# Fitting a nanobody to a monooxygenase surface

The site on this antibiotic biosynthesis monooxygenase from Micrococcales posed a problem of mixed chemistry. Its helices and strands set hydrophobic side chains among glutamates and glutamines, so a binder had to cover greasy surface without stranding polar groups away from water.

Target sequence: MADNKTTGENSSYMLHGRLRSTAGEGDTLASILSEQERSEPMPGCRLYLVARDPQDADAVWVTEVWDTEAAHCASLEIPAVQERIARAMPIIDREGMTQQELVAVAGIPSAP

Starting nanobody: EVQLVESGGGLVKPGGSLRLSCAASGFTLSKYIIAWFRQAPGKEREFVSAIVASGSTAYARSVKGRFTISRDNAKNSLYLQMNSLRAEDTAVYYCAAASFRDWLDMWQDVKYWGQGTLVTVSS

All structures and binding outcomes here were predictions, with no experimental measurements behind them. Residues were numbered sequentially along each chain, not by an antibody scheme. Each round changed the parent sequence, meaning the best design up to that point.

## CDR3 and CDR2 along the target helices

Round 1 made F100N in CDR3, where the phenylalanine had rested against target L76, Q82 and I85. Under this change, predicted binding was about the same. N100 kept contact with target L76 and hydrogen-bonded to its backbone, perhaps offsetting the lost ring.

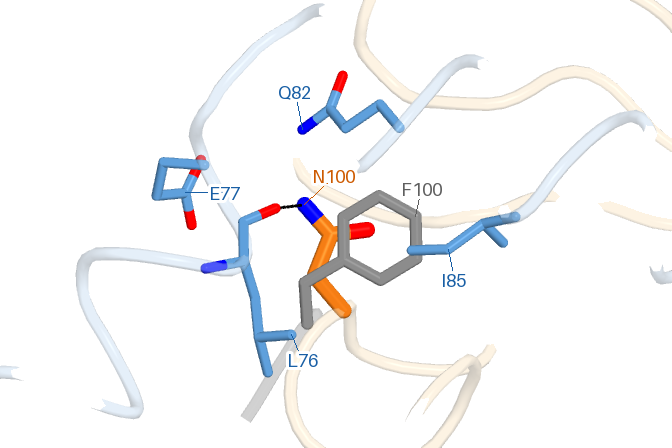
F100N beside target L76, Q82 and I85, with the old side chain gray, the new one orange and target residues blue. Here and below, any dashes link polar atoms that lie close in one sampled model; the text goes by what most predictions agree on, which may be fewer bonds.

Round 2 combined V52Q/T57N/F100H/D102M. Besides the F100 contacts, V52 had touched target Q82 and A86, T57 had grazed A86, and D102 had lacked a steady partner. After these changes, the binder was predicted to bind far more loosely. No reliable pose emerged, and no single change could be blamed.

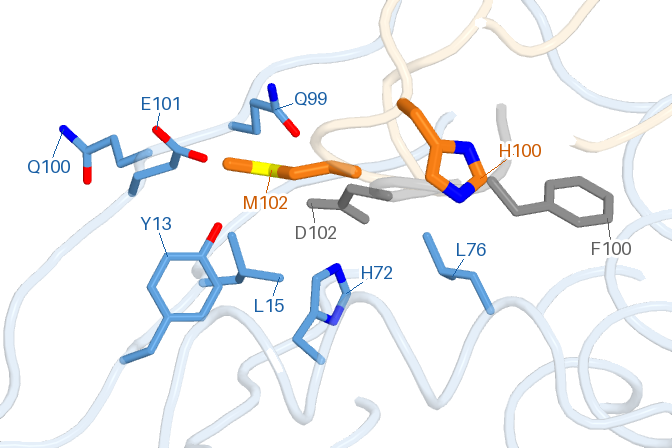
D102M and F100H near target L15, H72, L76 and Q99.

Round 3, R101I, replaced a CDR3 arginine that formed salt bridges with target E69 and E101. Judged against the parent sequence, it diminished predicted binding. The binder could not be placed with confidence, leaving the cause uncertain.

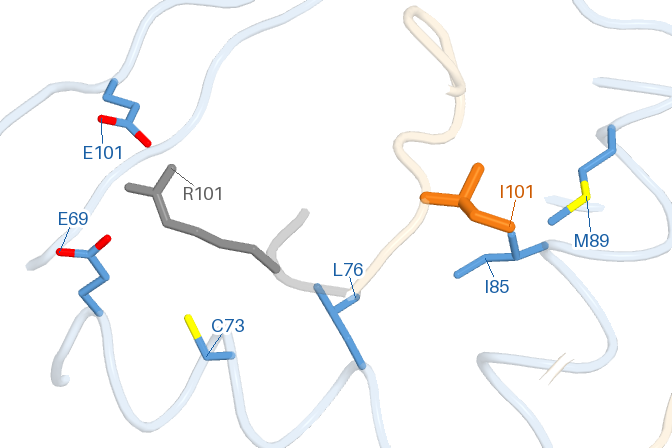
R101I laid onto the parent's pose, near target E69, L76 and E101.

Round 4 tried R101Y at the same salt-bridging position. Per the model, this probably did not alter affinity. Y101 only brushed target H72, C73 and L76, but binder D102, L104 and Q108 gained contacts with target L15, G17 and M97, respectively. The salt bridges therefore seemed replaceable.

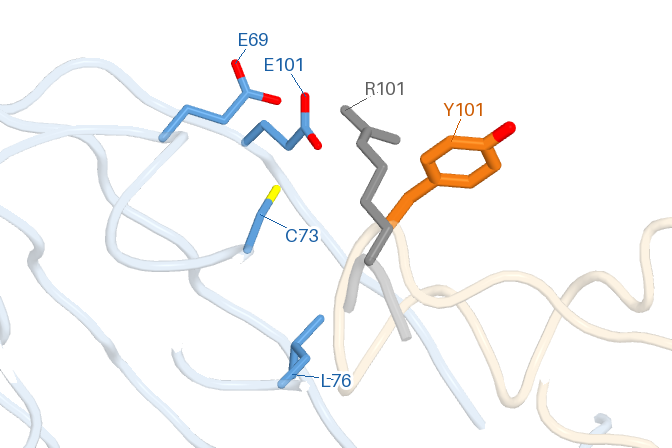
R101Y with target E69, C73, L76 and E101.

Round 5 made A50S/S56D/T57A/Y59R in CDR2. S56 had lain against target E83, while A50, T57 and Y59 had skimmed target M89, A86 and P90. I read the prediction as a large loss for binding. No dependable pose remained. Repulsion between D56 and target E83 was plausible, but that change was never isolated.

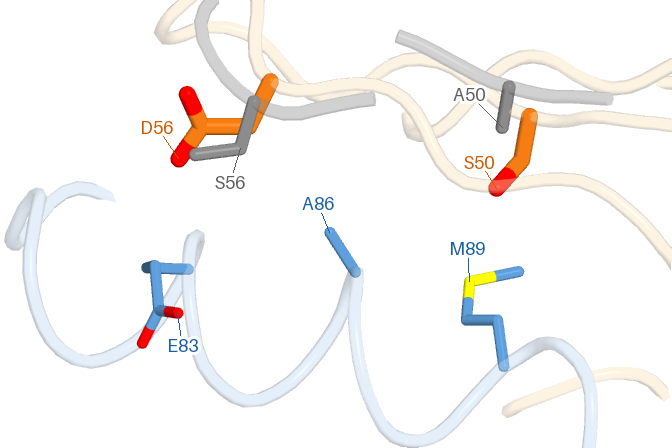
S56D and A50S near target E83, A86 and M89.

Round 6 introduced A53Q/R101N/D105P/W107Y. The A53 backbone had hydrogen-bonded to target Q82, R101 had held its salt bridges, D105 had lacked steady contact, and W107 had met target M89 and R94. Under these changes, modelled binding was essentially unaffected. The new side chains made glancing contact at most. Possibly in compensation, the D102 backbone bonded to target H72, and W103 shifted from target I85 to Q99.

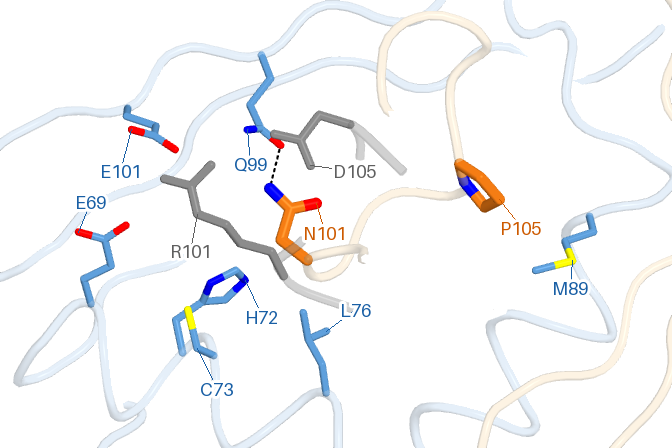
R101N and D105P near target E69, H72, M89 and E101.

## CDR2 opposite target Q82 and A86

Round 7, still working from the starting sequence, made V52S, replacing the valine against target Q82 and A86. After this change, the binder was expected to bind much more loosely. It had no convincing pose, suggesting that this position needed nonpolar bulk.

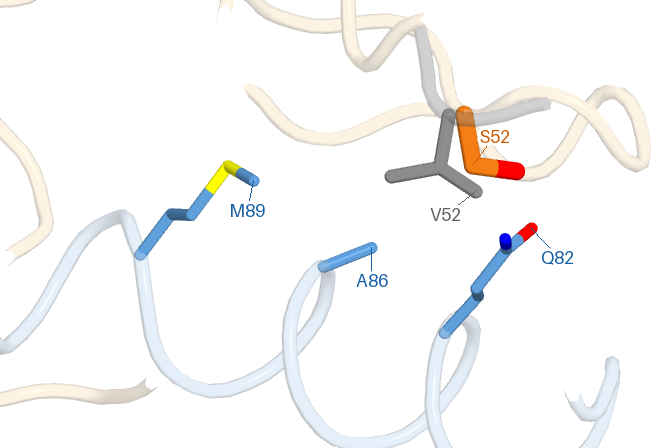
V52S laid onto the parent's pose, beside target Q82, A86 and M89.

Round 8, V52F/A53T, changed that valine and the alanine whose backbone bonded to target Q82. Against the parent sequence, the pair improved predicted binding and was carried forward. F52 spread across target Q82, I85, A86 and M89, while T53 hydrogen-bonded to target E77 and Q82. Together these probably outweighed the contacts lost by I33 with target M89 and by A58 with target P90.

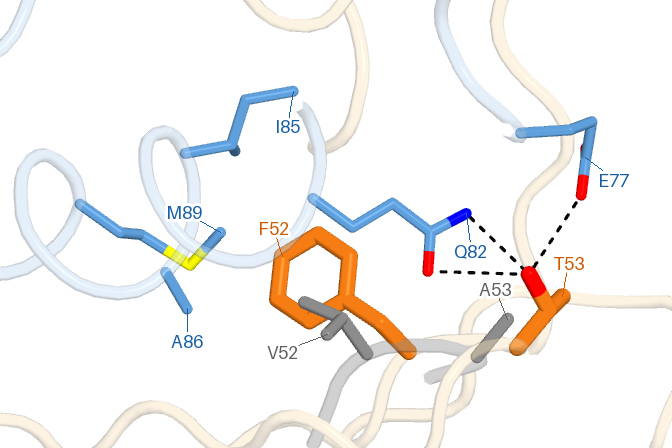
V52F/A53T with target E77, Q82, I85, A86 and M89.

Round 9 made F52Y/T53N, replacing both the helix-covering ring and its hydrogen-bonding neighbor. Per the model, affinity probably fell sharply. Y52 retained only target I85, and N53 scarcely reached target E77. The tyrosine hydroxyl may have suited the hydrophobic patch poorly, though losing the threonine's bonds could have mattered as much.

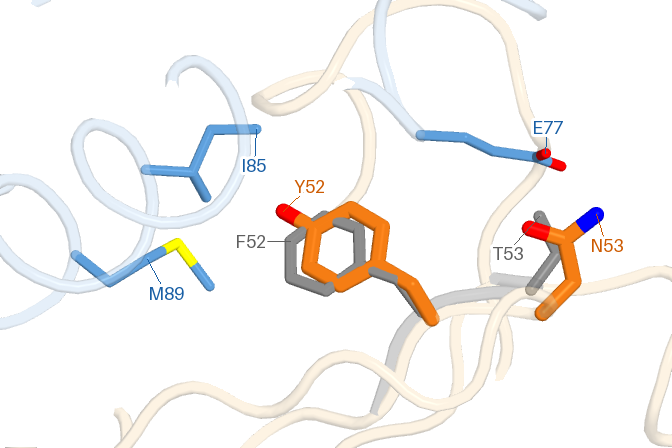
F52Y/T53N near target E77, I85 and M89, with the parent laid onto the new pose.

## The loops between target strands and helices

Round 10, L104V, shortened a CDR3 leucine that touched target L19 and Q99. As I saw it, this was a non-event for predicted binding. V104 kept both partners and added target M97, while M106 lost target I85. Either aliphatic side chain apparently served.

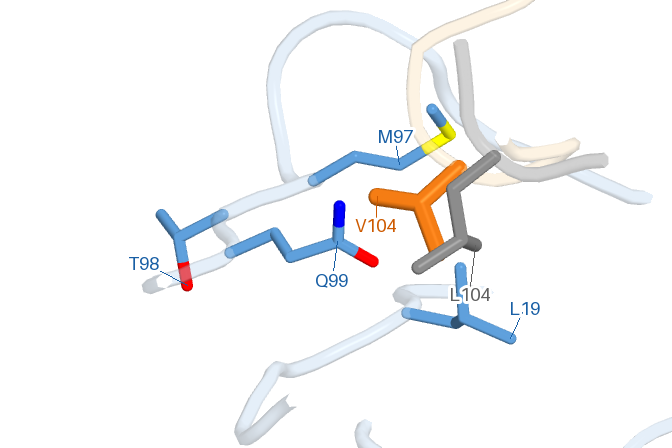
L104V beside target L19, M97 and Q99.

Round 11 made Y59Q/M106V. Y59 had grazed target P90, and M106 had leaned on target I85 and M89. Under this pair, computed binding stayed about level. Q59 remained peripheral and V106 kept only M89, suggesting that this position's contact with target I85 was dispensable.

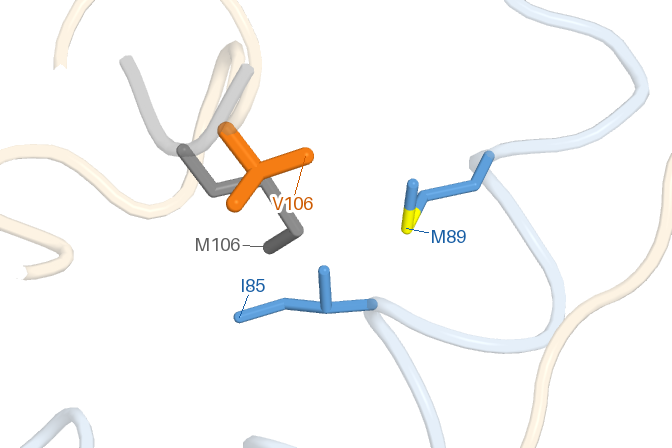
M106V with target I85 and M89.

Round 12 paired S54N/R101I. S54 had touched target P79 and hydrogen-bonded to Q82, and in this parent R101 had engaged target H72, C73 and E101. After the changes, the modelled binder likely bound more loosely. N54 bonded to the target P79 backbone, I101 turned to target I85, and T53 lost its bond to target E77. Isoleucine had also hurt alone, whereas tyrosine and asparagine were tolerated, so its β-branched, nonpolar side chain may have disturbed the loop.

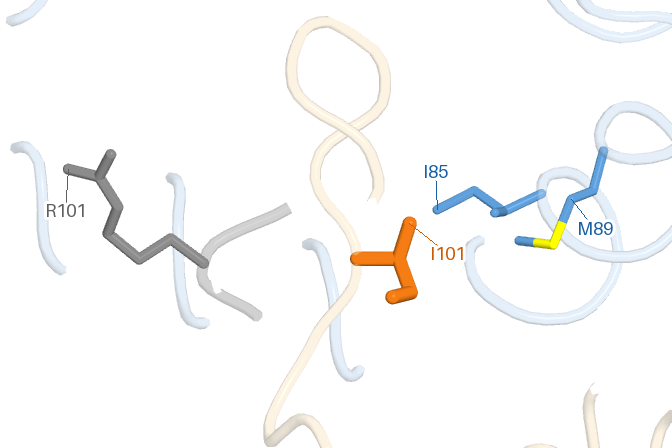
R101I near target I85 and M89, with the parent laid onto the new pose.

Round 13 made D102F, where the aspartate had touched target L15 and H72 and hydrogen-bonded to Q99. Judged against the parent sequence, it improved predicted binding and was retained alongside V52F/A53T. F102 lay against target L15 and Q99, and the leucine probably favored a ring over a carboxylate. Nearby, L104 replaced M106 against target I85, and W107 lost target M89.

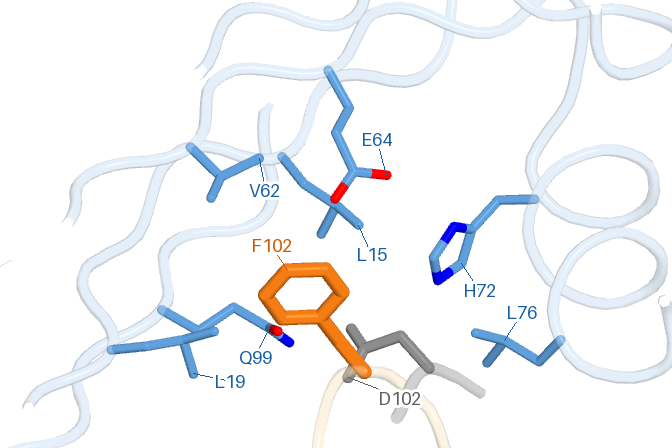
D102F among target L15, L19, H72 and Q99.

## The helix face and its polar surroundings

Round 14, F52S, removed the ring spanning target Q82, I85, A86 and M89. Per the model, this probably lowered affinity greatly. No trustworthy pose was found, as with V52S, again implying a need for hydrophobic packing here.

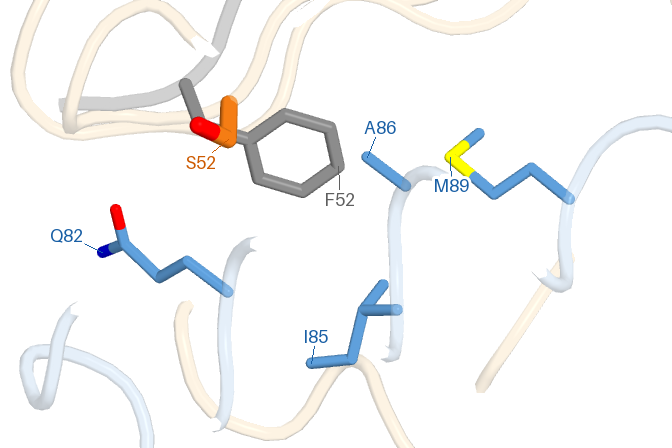
F52S opposite target Q82, I85, A86 and M89.

Round 15, A58M, enlarged a CDR2 alanine that sat against target A86 and M89. I took the computed result as a loss for binding. M58 added target P90, and binder E44 moved away from like-charged target E95, but F47 and F52 both lost target M89. The longer side chain may have crowded out those rings.

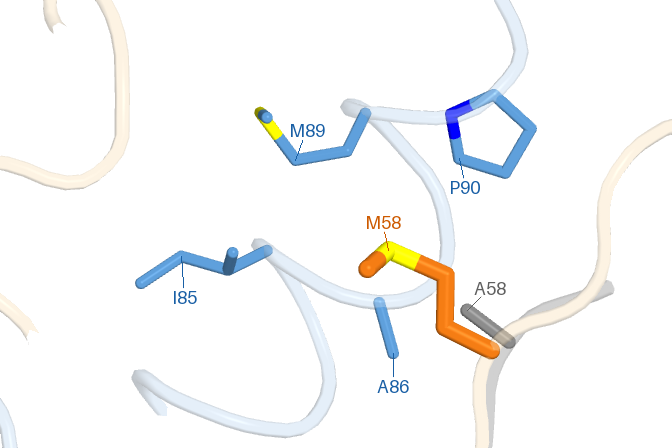
A58M beside target A86, M89 and P90.

Round 16 combined I33L/S54L/A58S/W103R. I33 in CDR1 had lacked steady contact, S54 had met target P79 and Q82, A58 had touched target A86 and M89, and W103 had rested among target L19, L33, R84 and I85. Under these changes, predicted binding was better, and all were kept.

R103 formed a salt bridge with target E64, hydrogen-bonded to S75, and lay along Y48, L76 and I85. Arginine's long stem and charged tip plausibly suited that mixed surface. L54 added contact with target E77, S58 bonded to the target A86 backbone, and binder L33 only grazed target M89. L104 traded target I85 for G17 and V62. No change could be credited alone.

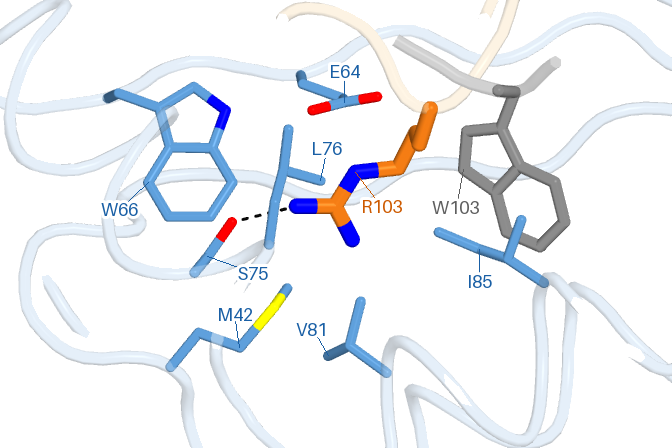
W103R among target E64, S75, L76 and I85.

## The whole interface

The best design carried I33L/V52F/A53T/S54L/A58S/D102F/W103R. It had a confidently modelled interface and was predicted to bind far better than the start.

Final sequence: EVQLVESGGGLVKPGGSLRLSCAASGFTLSKYLIAWFRQAPGKEREFVSAIFTLGSTSYARSVKGRFTISRDNAKNSLYLQMNSLRAEDTAVYYCAAASFRFRLDMWQDVKYWGQGTLVTVSS

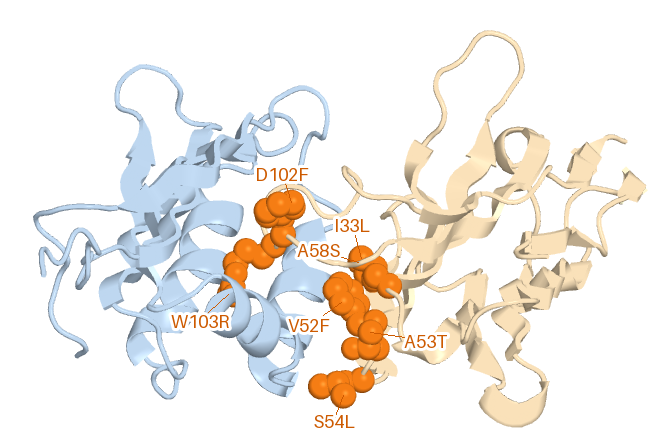
The final complex, with the target pale blue, the binder pale orange and side chains differing from the start as orange spheres.

In CDR2, the predictions favored a hydrophobic residue at binder position 52, best seen as phenylalanine over target I85 and M89, paired with threonine at 53 bonding to target E77 and Q82. Position 58 did best when small. In CDR3, they favored phenylalanine at 102 against target L15 and accepted leucine or valine at 104. Arginine at 103, reaching target E64, and leucine at 54 were supported only as part of a group. Binder positions 100 and 106 tolerated smaller residues, and 101 did not require a charge.

The predictions disfavored serine at 52, isoleucine at 101 and methionine at 58, along with the combinations that placed glutamine or tyrosine at 52, or aspartate at 56 beside target E83.